# Nanobody Against a Fulvivirga CHRD Domain-Containing Protein: A Review by Mutation

## The target and its site

The target is a CHRD domain-containing protein from the bacterium Fulvivirga; the sequence below may be one domain of it. Every structure and outcome here is computed, not measured, and could be wrong.

Target sequence: MKKLLLIVSLIWITSCNEEEEVSDYTGNQVTYDLIQSSDFPIQGTATFRERRDSNIELLIELTGTEGEIEHPAHLHYGDVSTSDAEVAKLLLPVRGTSGKSVTIFNRLNDETLITYNDMLTFDGHIKVHLDGGANKSTILASGNIGSAYTKNPSTGRKDVSDCKME

The binder is a nanobody, a single antibody domain that reaches its target through three loops, CDR1 to CDR3. Residues are numbered sequentially along each chain shown.

Starting nanobody: EVQLVESGGGVVQPGGSLRLSCAASGSTSSIAAMAWYRQAPGKQRELVALINFNGNTRSADSVKGRFTISRVNAKDTVYLQMNSLRPEDTALYYCYMKVAGWDSDEKYWGQGTLVTVSS

Modelled complex:
């Protein structure tokens, strides 16, 4: 009896809305389209949110994914049409069952420190791949972000013709 | 497999200079960053200086203006020039290298080289 009451009291004290009164986010965010880039009918968005702890939260949301597969996701430097673009950041894979990936970061793969404001002018693009094995050249969805988006807001399916057949 | 070999540590008087060297064996084409970390007795390992594949650098505030990291691409070698050394710079200095891969990064640490600053 006493142990159960103590557990309930501790739960109520710790959940006294302290965390709900202060958001983890500043309210700043930006969303970019991820355009269907293969014969698979998969497309969606990439949303960057600024966190109060100075981290960036990148949410990828795709429709049309399915199954127990993880789709590799990368942030690359440069325009989405750039051949052999260097990887700027390895993102968490998009889960087939949810169509979602959330990556929280404050630095690129090369250890460059990066903020939400830096992402607004970042010259780069996002690619989501079918898988990491034999089909890694098949791009499910892709799109420019930051300054690459401002210069070339990629739309349509022009990148689909560059995918290799397996 | 990549191995990191540090050299250049030793005993030096306050105000003196040392140059640390770190050479990578089994080099790769995908080095994302190289760095020096240090750990003093009873303290956590901390970043001293870092250089990325583009040659951009950053340093801990405690060493800015005194320590300079540099890299020679042809040798896969990173240096730490340490000037105006202070007793609080006494630590085991570790070389660090990050290699970018398709699915994951690989991180490598050297064995460490001891720097002692005392009169």
């Amino acid at each position: 009896m006493k142990k159960l009451l103590l557990i309930v009291s501790l739960i109520w004290i710790t959940s006294c809305n302290e965390e709900e009164e202060v958001s983890d986010y500043t309210g700043n965010q930006v969303t970019y389209d991820l355009i269907q880039s293969s014969d698979f009918p998969i497309q969606g968005t990439a949303t960057f949110r600024e966190r109060r702890d100075s981290n960036i939260e990148l949410l990828i949301e795709l429709t049309g994914t399915e199954g127990e597969i993880e789709h590799p996701a990368h942030l690359h430097y440069g325009d989405v049409s750039t051949s052999d673009a260097e990887v700027a950041k390895l993102l968490l894979p998009v889960r087939g069952t949810s169509g979602k990936s959330v990556t929280i970061f404050n630095r690129l793969n090369d250890e460059t420190l990066i903020t939400y404001n830096d992402m607004l002018t970042f010259d780069g693009h996002i690619k989501v791949h079918l898988d990491g094995g034999a089909n890694k050249s098949t791009i499910l969805a892709s799109g420019n972000i930051g300054s690459a988006y401002t210069k070339n807001p990629s739309t349509g399916r022009k990148d689909v013709s560059d995918c290799k057949m397996e | 497999e990549v191995q990191l070999v540090e050299s250049g540590g030793g005993v030096v008087q306050p105000g003196g200079s040392l140059r640390l060297s770190c050479a990578a064996s089994g080099s790769t084409s995908s080095i994302a960053a190289m760095a020096w970390y240090r750990q003093a007795p009873g303290k956590q390992r901390e970043l001293v200086a870092l250089i990325n594949f583009n040659g951009n650098t950053r340093s801990a505030d405690s060493v800015k203006g005194r320590f300079t990291i540099s890299r020679v691409n042809a040798k896969d070698t990173v240096y730490l020039q340490m000037n105006s050394l202070r007793p609080e710079d006494t630590a085991l200095y570790y070389c660090y290298m990050k290699v970018a891969g398709w699915d994951s990064d690989e991180k490598y640490w050297g064995q460490g080289t001891l720097v002692t600053v005392s009169s």

The modelled site centres on the target loop running from R107 to L113, which carries the acidic pair D110 and E111. Beside it lies a patch formed by H74, H129 and K136.

In CDR1, binder A32 packs against target D110 and A33 against E111. In CDR2, L50 packs on E111, F53 on D110, and N52 hydrogen-bonds to D110 and T112. R58 also belongs to CDR2 and reaches E111. In CDR3, K98 forms a salt bridge with E111, W102 covers the histidine patch, and D105 hydrogen-bonds to N109.

Each design below changes the working design, meaning the best one so far.

## R58Q

According to the prediction, the R58Q variant binds the target worse than the working design, which stays as it is. In CDR2, the R58 side chain hydrogen-bonds to the backbone of target E111 and packs on L113, despite sitting near the like-charged R107. The model finds no reliable placement for Q58. Glutamine is shorter and uncharged, so it probably gives up reach and attraction towards the acidic E111.

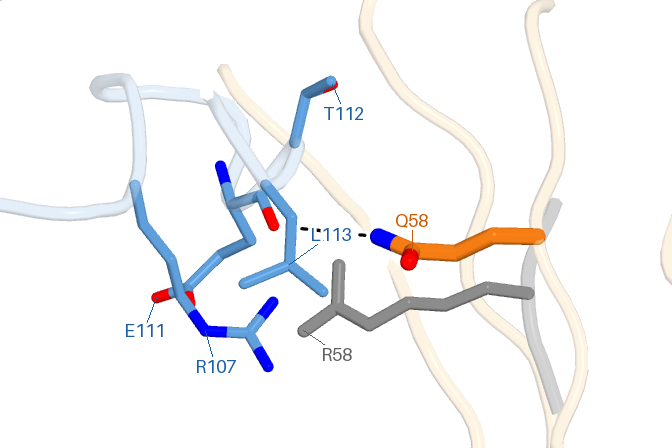
R58Q in CDR2 near target residues R107, E111, T112 and L113, with the old side chain in gray, the new one in orange and the target in blue. In every panel, a dashed line is a polar contact in that particular model; the text follows the consensus of the predictions, so the two can differ.

## D105G

Binding to the target after D105G is predicted to be much reduced, so the mutation is dropped. D105, in CDR3, hydrogen-bonds to target N109. Glycine has no side chain with which to replace that bond, a likely part of the loss. The variant's own pose is too uncertain to show more.

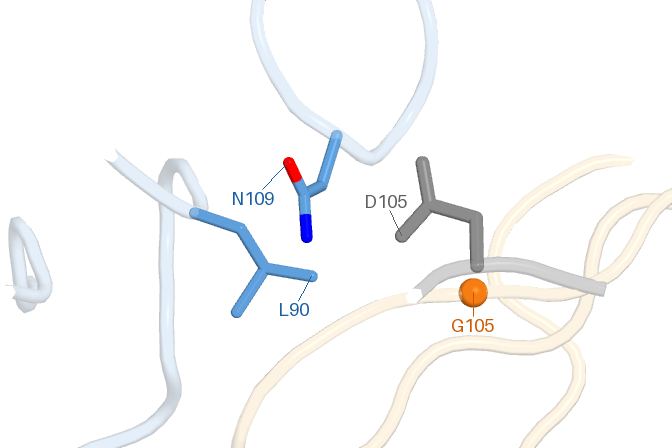
D105G in CDR3, laid onto the earlier design's pose, near target residues L90 and N109.

## L50T and Y96W

When L50T and Y96W are introduced together into the working design, predicted binding declines sharply, and neither is kept. L50 in CDR2 packs on target E111, while Y96 in CDR3 only grazes the same residue. Threonine is smaller and more polar than leucine, which may weaken the packing. The pair cannot be separated, though, and its contacts are not reliably modelled.

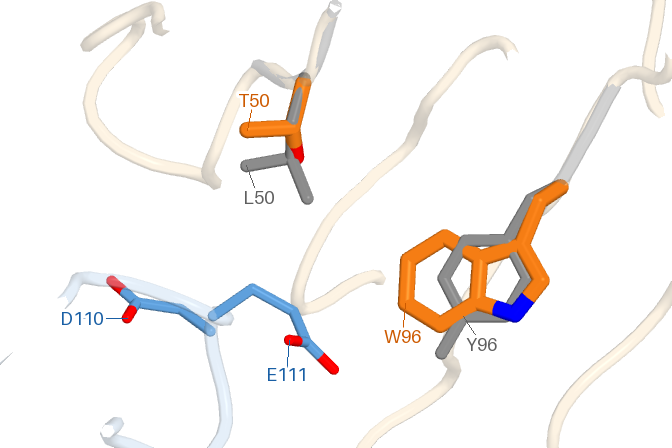
L50T and Y96W, laid onto the earlier design's pose, near target residues D110 and E111.

## W102F

Binding with W102F holds at about the same level, by prediction, and the working design is left alone. W102 in CDR3 packs on target H74, H129 and K136, and its backbone hydrogen-bonds to H74. With F102 the nanobody is modelled in a different pose, where the new side chain has only slight contact with target L92 and V102. These contacts do not explain the even result, and the shift in pose makes this a poor test of the side chain itself.

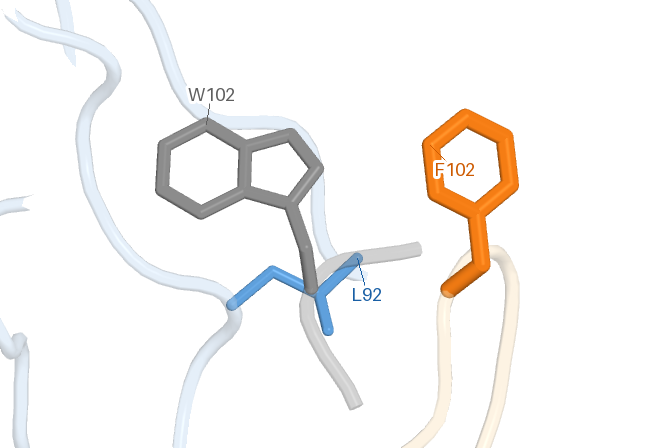
W102F in CDR3 near target residue L92, with the old binder laid onto the new pose.

## L50V and N54M

Looking at L50V with N54M, the predicted binding verdict is strongly unfavorable, and the working design stands. L50 packs on target E111, while N54, also in CDR2, has no steady contact with the target. Valine is smaller than leucine and may fill the space less well. With no dependable pose, the share owed to N54M remains open.

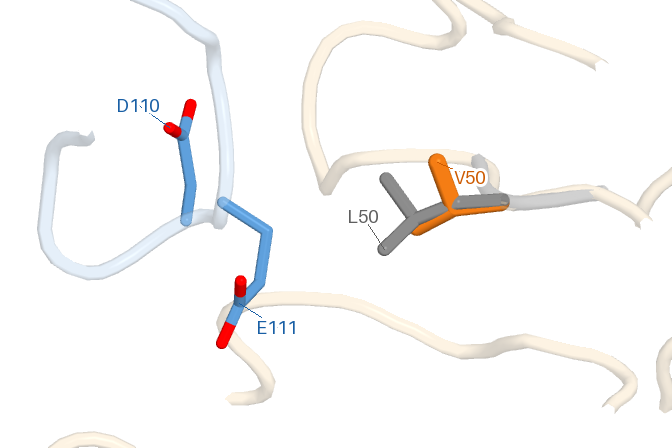
L50V in CDR2, laid onto the earlier design's pose, near target residues D110 and E111.

## D105E

According to the prediction, the D105E variant binds the target far better than the working design and replaces it. The contacts do not account for so large a gain: E105 loses the hydrogen bond to target N109 and only brushes L90 and N109, while A100 nearby in CDR3 now packs on N109. What can be said is that glutamate keeps the negative charge of aspartate on a longer side chain.

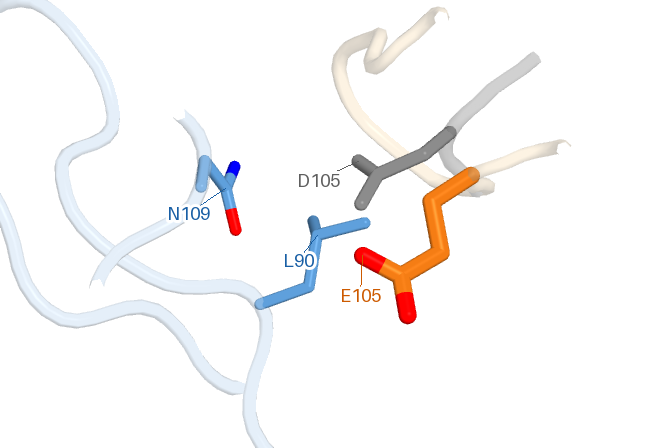
D105E in CDR3 near target residues L90 and N109.

## N52R

Binding to the target after N52R is predicted to be much reduced, and N52 is retained. N52 in CDR2 packs on and hydrogen-bonds to target D110. R52 looks richer on paper, with a salt bridge to D110 and a hydrogen bond to T112. Yet binder R58 loses its hydrogen bond to the backbone of E111 and its packing on L113. Arginine is much larger than asparagine, and its bulk may disturb this neighbour.

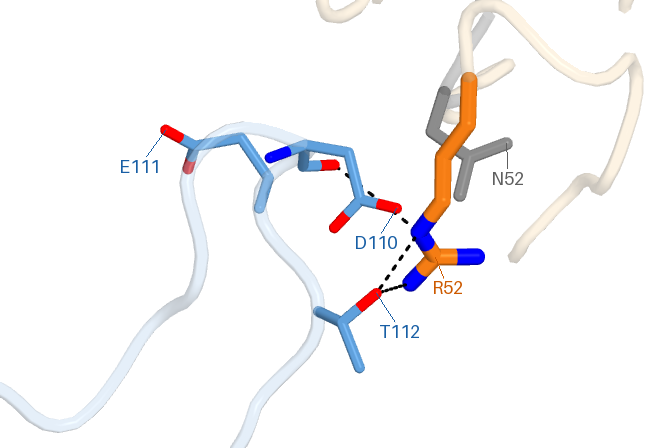
N52R in CDR2 near target residues D110, E111 and T112.

## A32Q and N54R

When A32Q and N54R are introduced into the working design, predicted binding improves, and both are carried forward. In CDR1, A32 only skims target N109 and D110, whereas Q32 packs on both. In CDR2, N54 has no steady contact, whereas R54 packs on and hydrogen-bonds to Y77 and forms salt bridges with E86 and D110. A positive side chain plausibly suits this acidic surroundings, but the gain belongs to the pair.

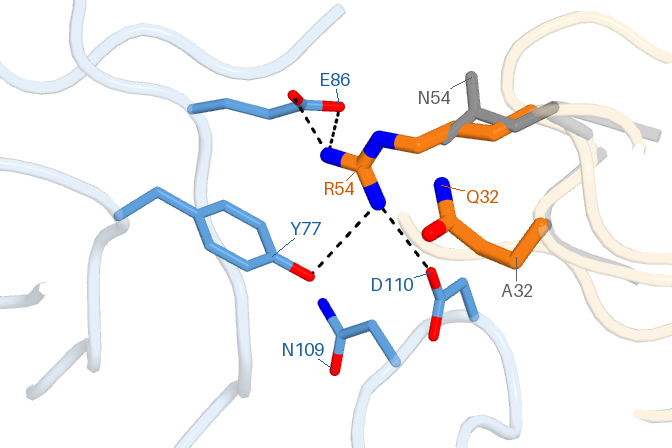
A32Q and N54R near target residues Y77, E86, N109 and D110.

## A33G and E105R

Binding with A33G and E105R worsens greatly in the prediction, so neither enters the working design. A33 in CDR1 packs on target E111, and E105 in CDR3 touches L90 lightly. The first mutation removes a small packing group and the second reverses a charge. Either could contribute, but the model offers no trustworthy pose to decide between them.

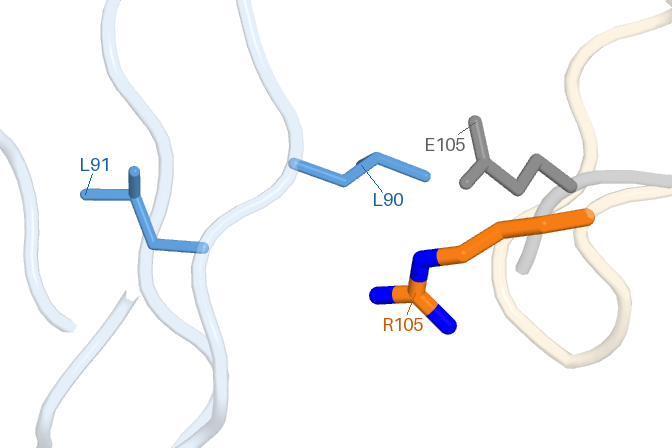
E105R in CDR3, laid onto the earlier design's pose, near target residues L90 and L91.

## R54E and R58K

Looking at R54E with R58K, the predicted binding verdict is strongly unfavorable, and both arginines stay. R54 bridges to target E86 and D110 and also contacts Y77; R58 hydrogen-bonds to the backbone of E111. Glutamate at 54 would put a negative charge near two others, so repulsion is a likely factor. The effect of R58K is not isolated, and the new contacts are not confidently placed.

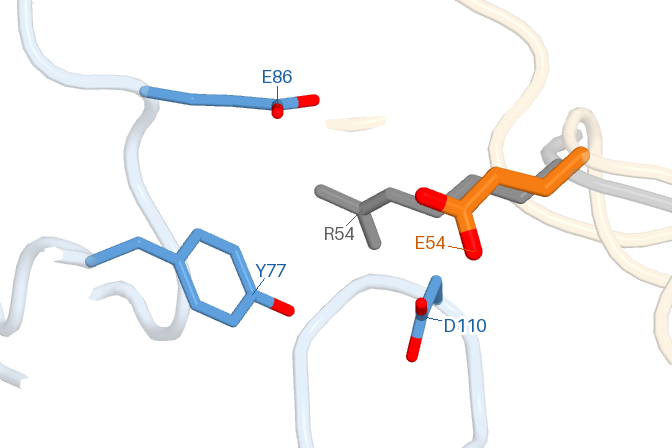
R54E in CDR2, laid onto the earlier design's pose, near target residues Y77, E86 and D110.

## R58L and K98G

According to the prediction, the R58L and K98G variant binds the target far worse than the working design, which is unchanged. R58 reaches the backbone of target E111. K98 in CDR3 forms a salt bridge with E111 and hydrogen-bonds to the backbone of N109. Together the mutations remove two positive charges beside an acidic residue, a probable cause of the loss. How it divides between them is unknown, as no firm pose emerges.

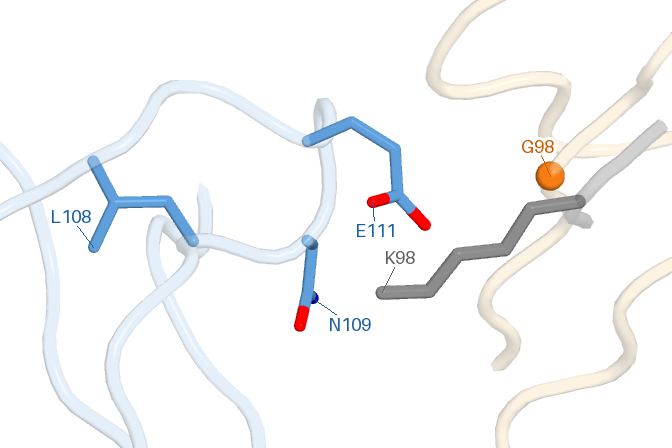
K98G in CDR3 near target residues L108, N109 and E111.

## N52A

Binding to the target after N52A is predicted to be reduced, and N52 remains. A52 still packs on target D110 but no longer hydrogen-bonds to it. Alanine's side chain cannot form such a bond, which probably explains the decline.

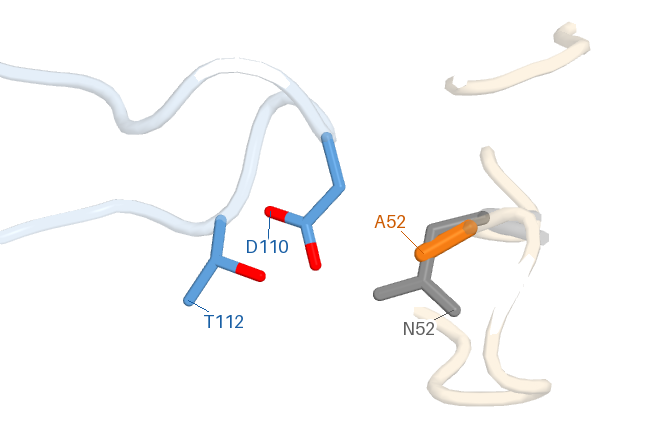
N52A in CDR2 near target residues D110 and T112.

## A100L and W102F

When A100L and W102F are introduced together, predicted binding holds roughly steady, and the working design is not replaced. L100 in CDR3 packs on target V87, L90 and N109, where A100 made only light contact. F102 keeps most of tryptophan's packing and the backbone hydrogen bond to H74. Binder D103 and E105 gain hydrogen bonds to H74 and N109, but R54 loses its salt bridges with E86 and D110, and K98 its packing on N109. These gains and losses may offset one another.

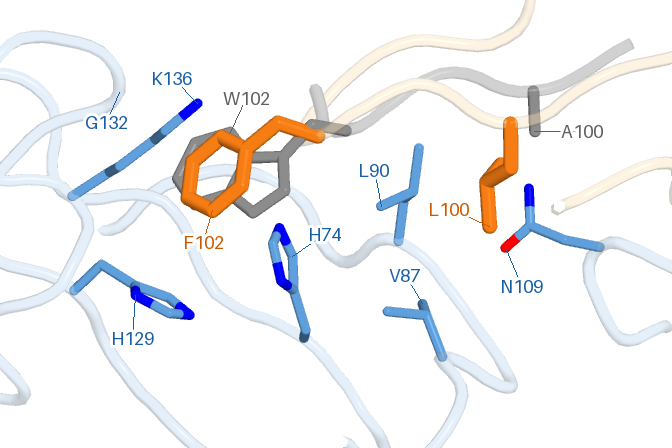
A100L and W102F in CDR3 near target residues H74, V87, L90, N109, H129, G132 and K136.

## L50I and N52V

Binding with L50I and N52V worsens greatly in the prediction, and the working design keeps both original residues. I50 still packs on target E111. V52 still packs on D110 but loses the hydrogen bond, as expected of a nonpolar side chain, and R54 loses its salt bridge with D110. The contacts do not show what L50I contributes.

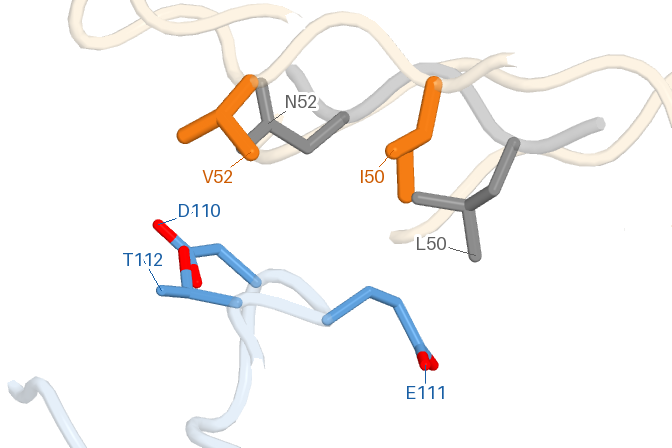
L50I and N52V in CDR2 near target residues D110, E111 and T112.

## W102F on the current working design

Looking at W102F by itself here, the predicted binding verdict is neutral, and W102 stays. This time the pose is comparable. F102 still packs on target P72, H74, H129, G132 and K136, and its backbone still hydrogen-bonds to H74; only the packing on D131 goes. Phenylalanine is smaller but also aromatic, which may be enough for this patch.

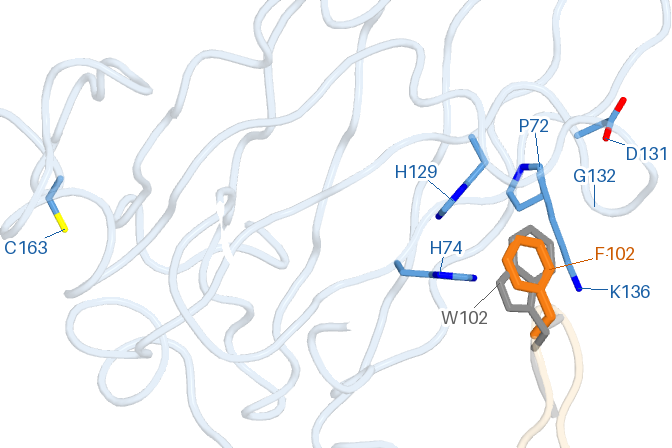
W102F in CDR3 near target residues P72, H74, H129, D131, G132 and K136.

## F53K and A100L

According to the prediction, the F53K and A100L variant binds the target better than the working design and takes its place. In CDR2, F53 packs on target E86 and D110; K53 keeps the D110 packing and adds a salt bridge with E86, a natural match of opposite charges. L100 packs on V87, L90 and N109. Binder R58 gains a salt bridge with E111, D103 a hydrogen bond to H74, and E105 one to N109. Against this, N52 loses its packing and earlier hydrogen bond on D110, and Y96 a hydrogen bond to E111. Neither mutation can claim the gain alone.

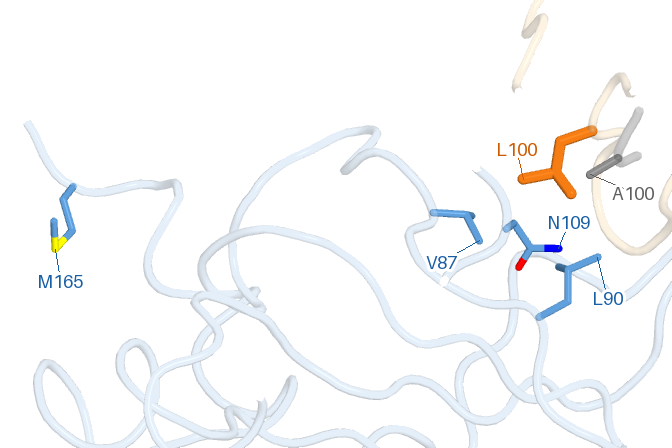
A100L in CDR3 near target residues V87, L90, N109 and M165.

## Q32L

Binding to the target after Q32L is predicted to be about unchanged, so Q32 stays. L32 packs on the same target residues, N109 and D110, and binder N52 regains packing on D110. Packing may matter more than polarity at this position.

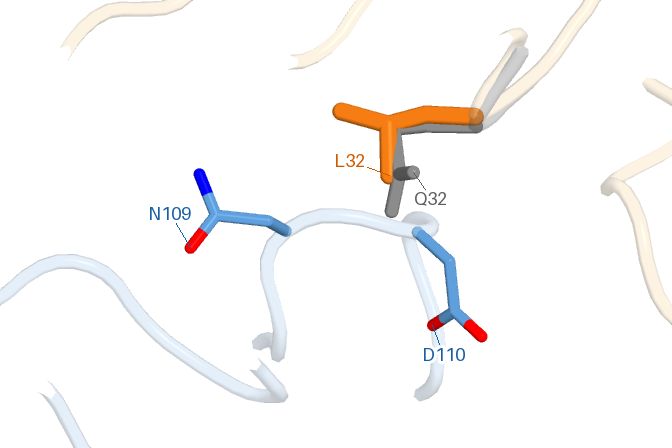
Q32L in CDR1 near target residues N109 and D110.

## The best design

The best design is the one formed by F53K and A100L. It differs from the start by A32Q, F53K, N54R, A100L and D105E, and is predicted to bind far better.

Final nanobody: EVQLVESGGGVVQPGGSLRLSCAASGSTSSIQAMAWYRQAPGKQRELVALINKRGNTRSADSVKGRFTISRVNAKDTVYLQMNSLRPEDTALYYCYMKVLGWDSEEKYWGQGTLVTVSS

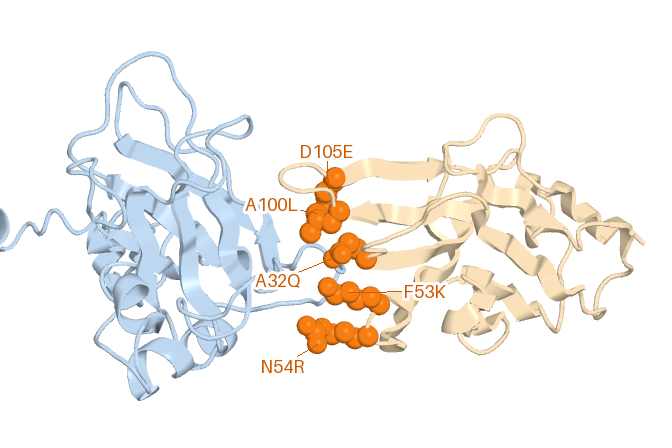
The whole final complex, with the target in pale blue, the nanobody in pale orange and the side chains that differ from the start as orange spheres.

## What this target wants from a binder

The predictions favor positive side chains facing the target's acidic residues. In the final model, binder K53 pairs with E86, R54 with D110, and R58 and K98 with E111. R58 has the clearest support, since R58Q alone weakens predicted binding. The evidence for the other three comes from paired mutations.

Charge is not sufficient, however. Position 52 favors a compact, polar asparagine: alanine is worse and arginine much worse, each tested alone. In the final model N52 hydrogen-bonds to the backbone of D110 and to T112. Leucine is the safe choice at position 50, because threonine, valine and isoleucine all appear in designs that fall sharply, though always with a second mutation.

In CDR3, position 105 favors glutamate over aspartate and disfavors glycine; arginine also fares badly, but only alongside A33G. Position 102 accepts tryptophan or phenylalanine against the H74 patch. Leucine at 100 adds packing on V87 and L90, with its own value unproven. In CDR1, position 32 takes glutamine or leucine about equally, and A33 is best left alone until A33G is tested by itself.

What to avoid, then, is negative charge at 54, lost side chains at 98 and 105, and bulk at 52. The 54 and 98 warnings remain tentative, because each rests on a paired design.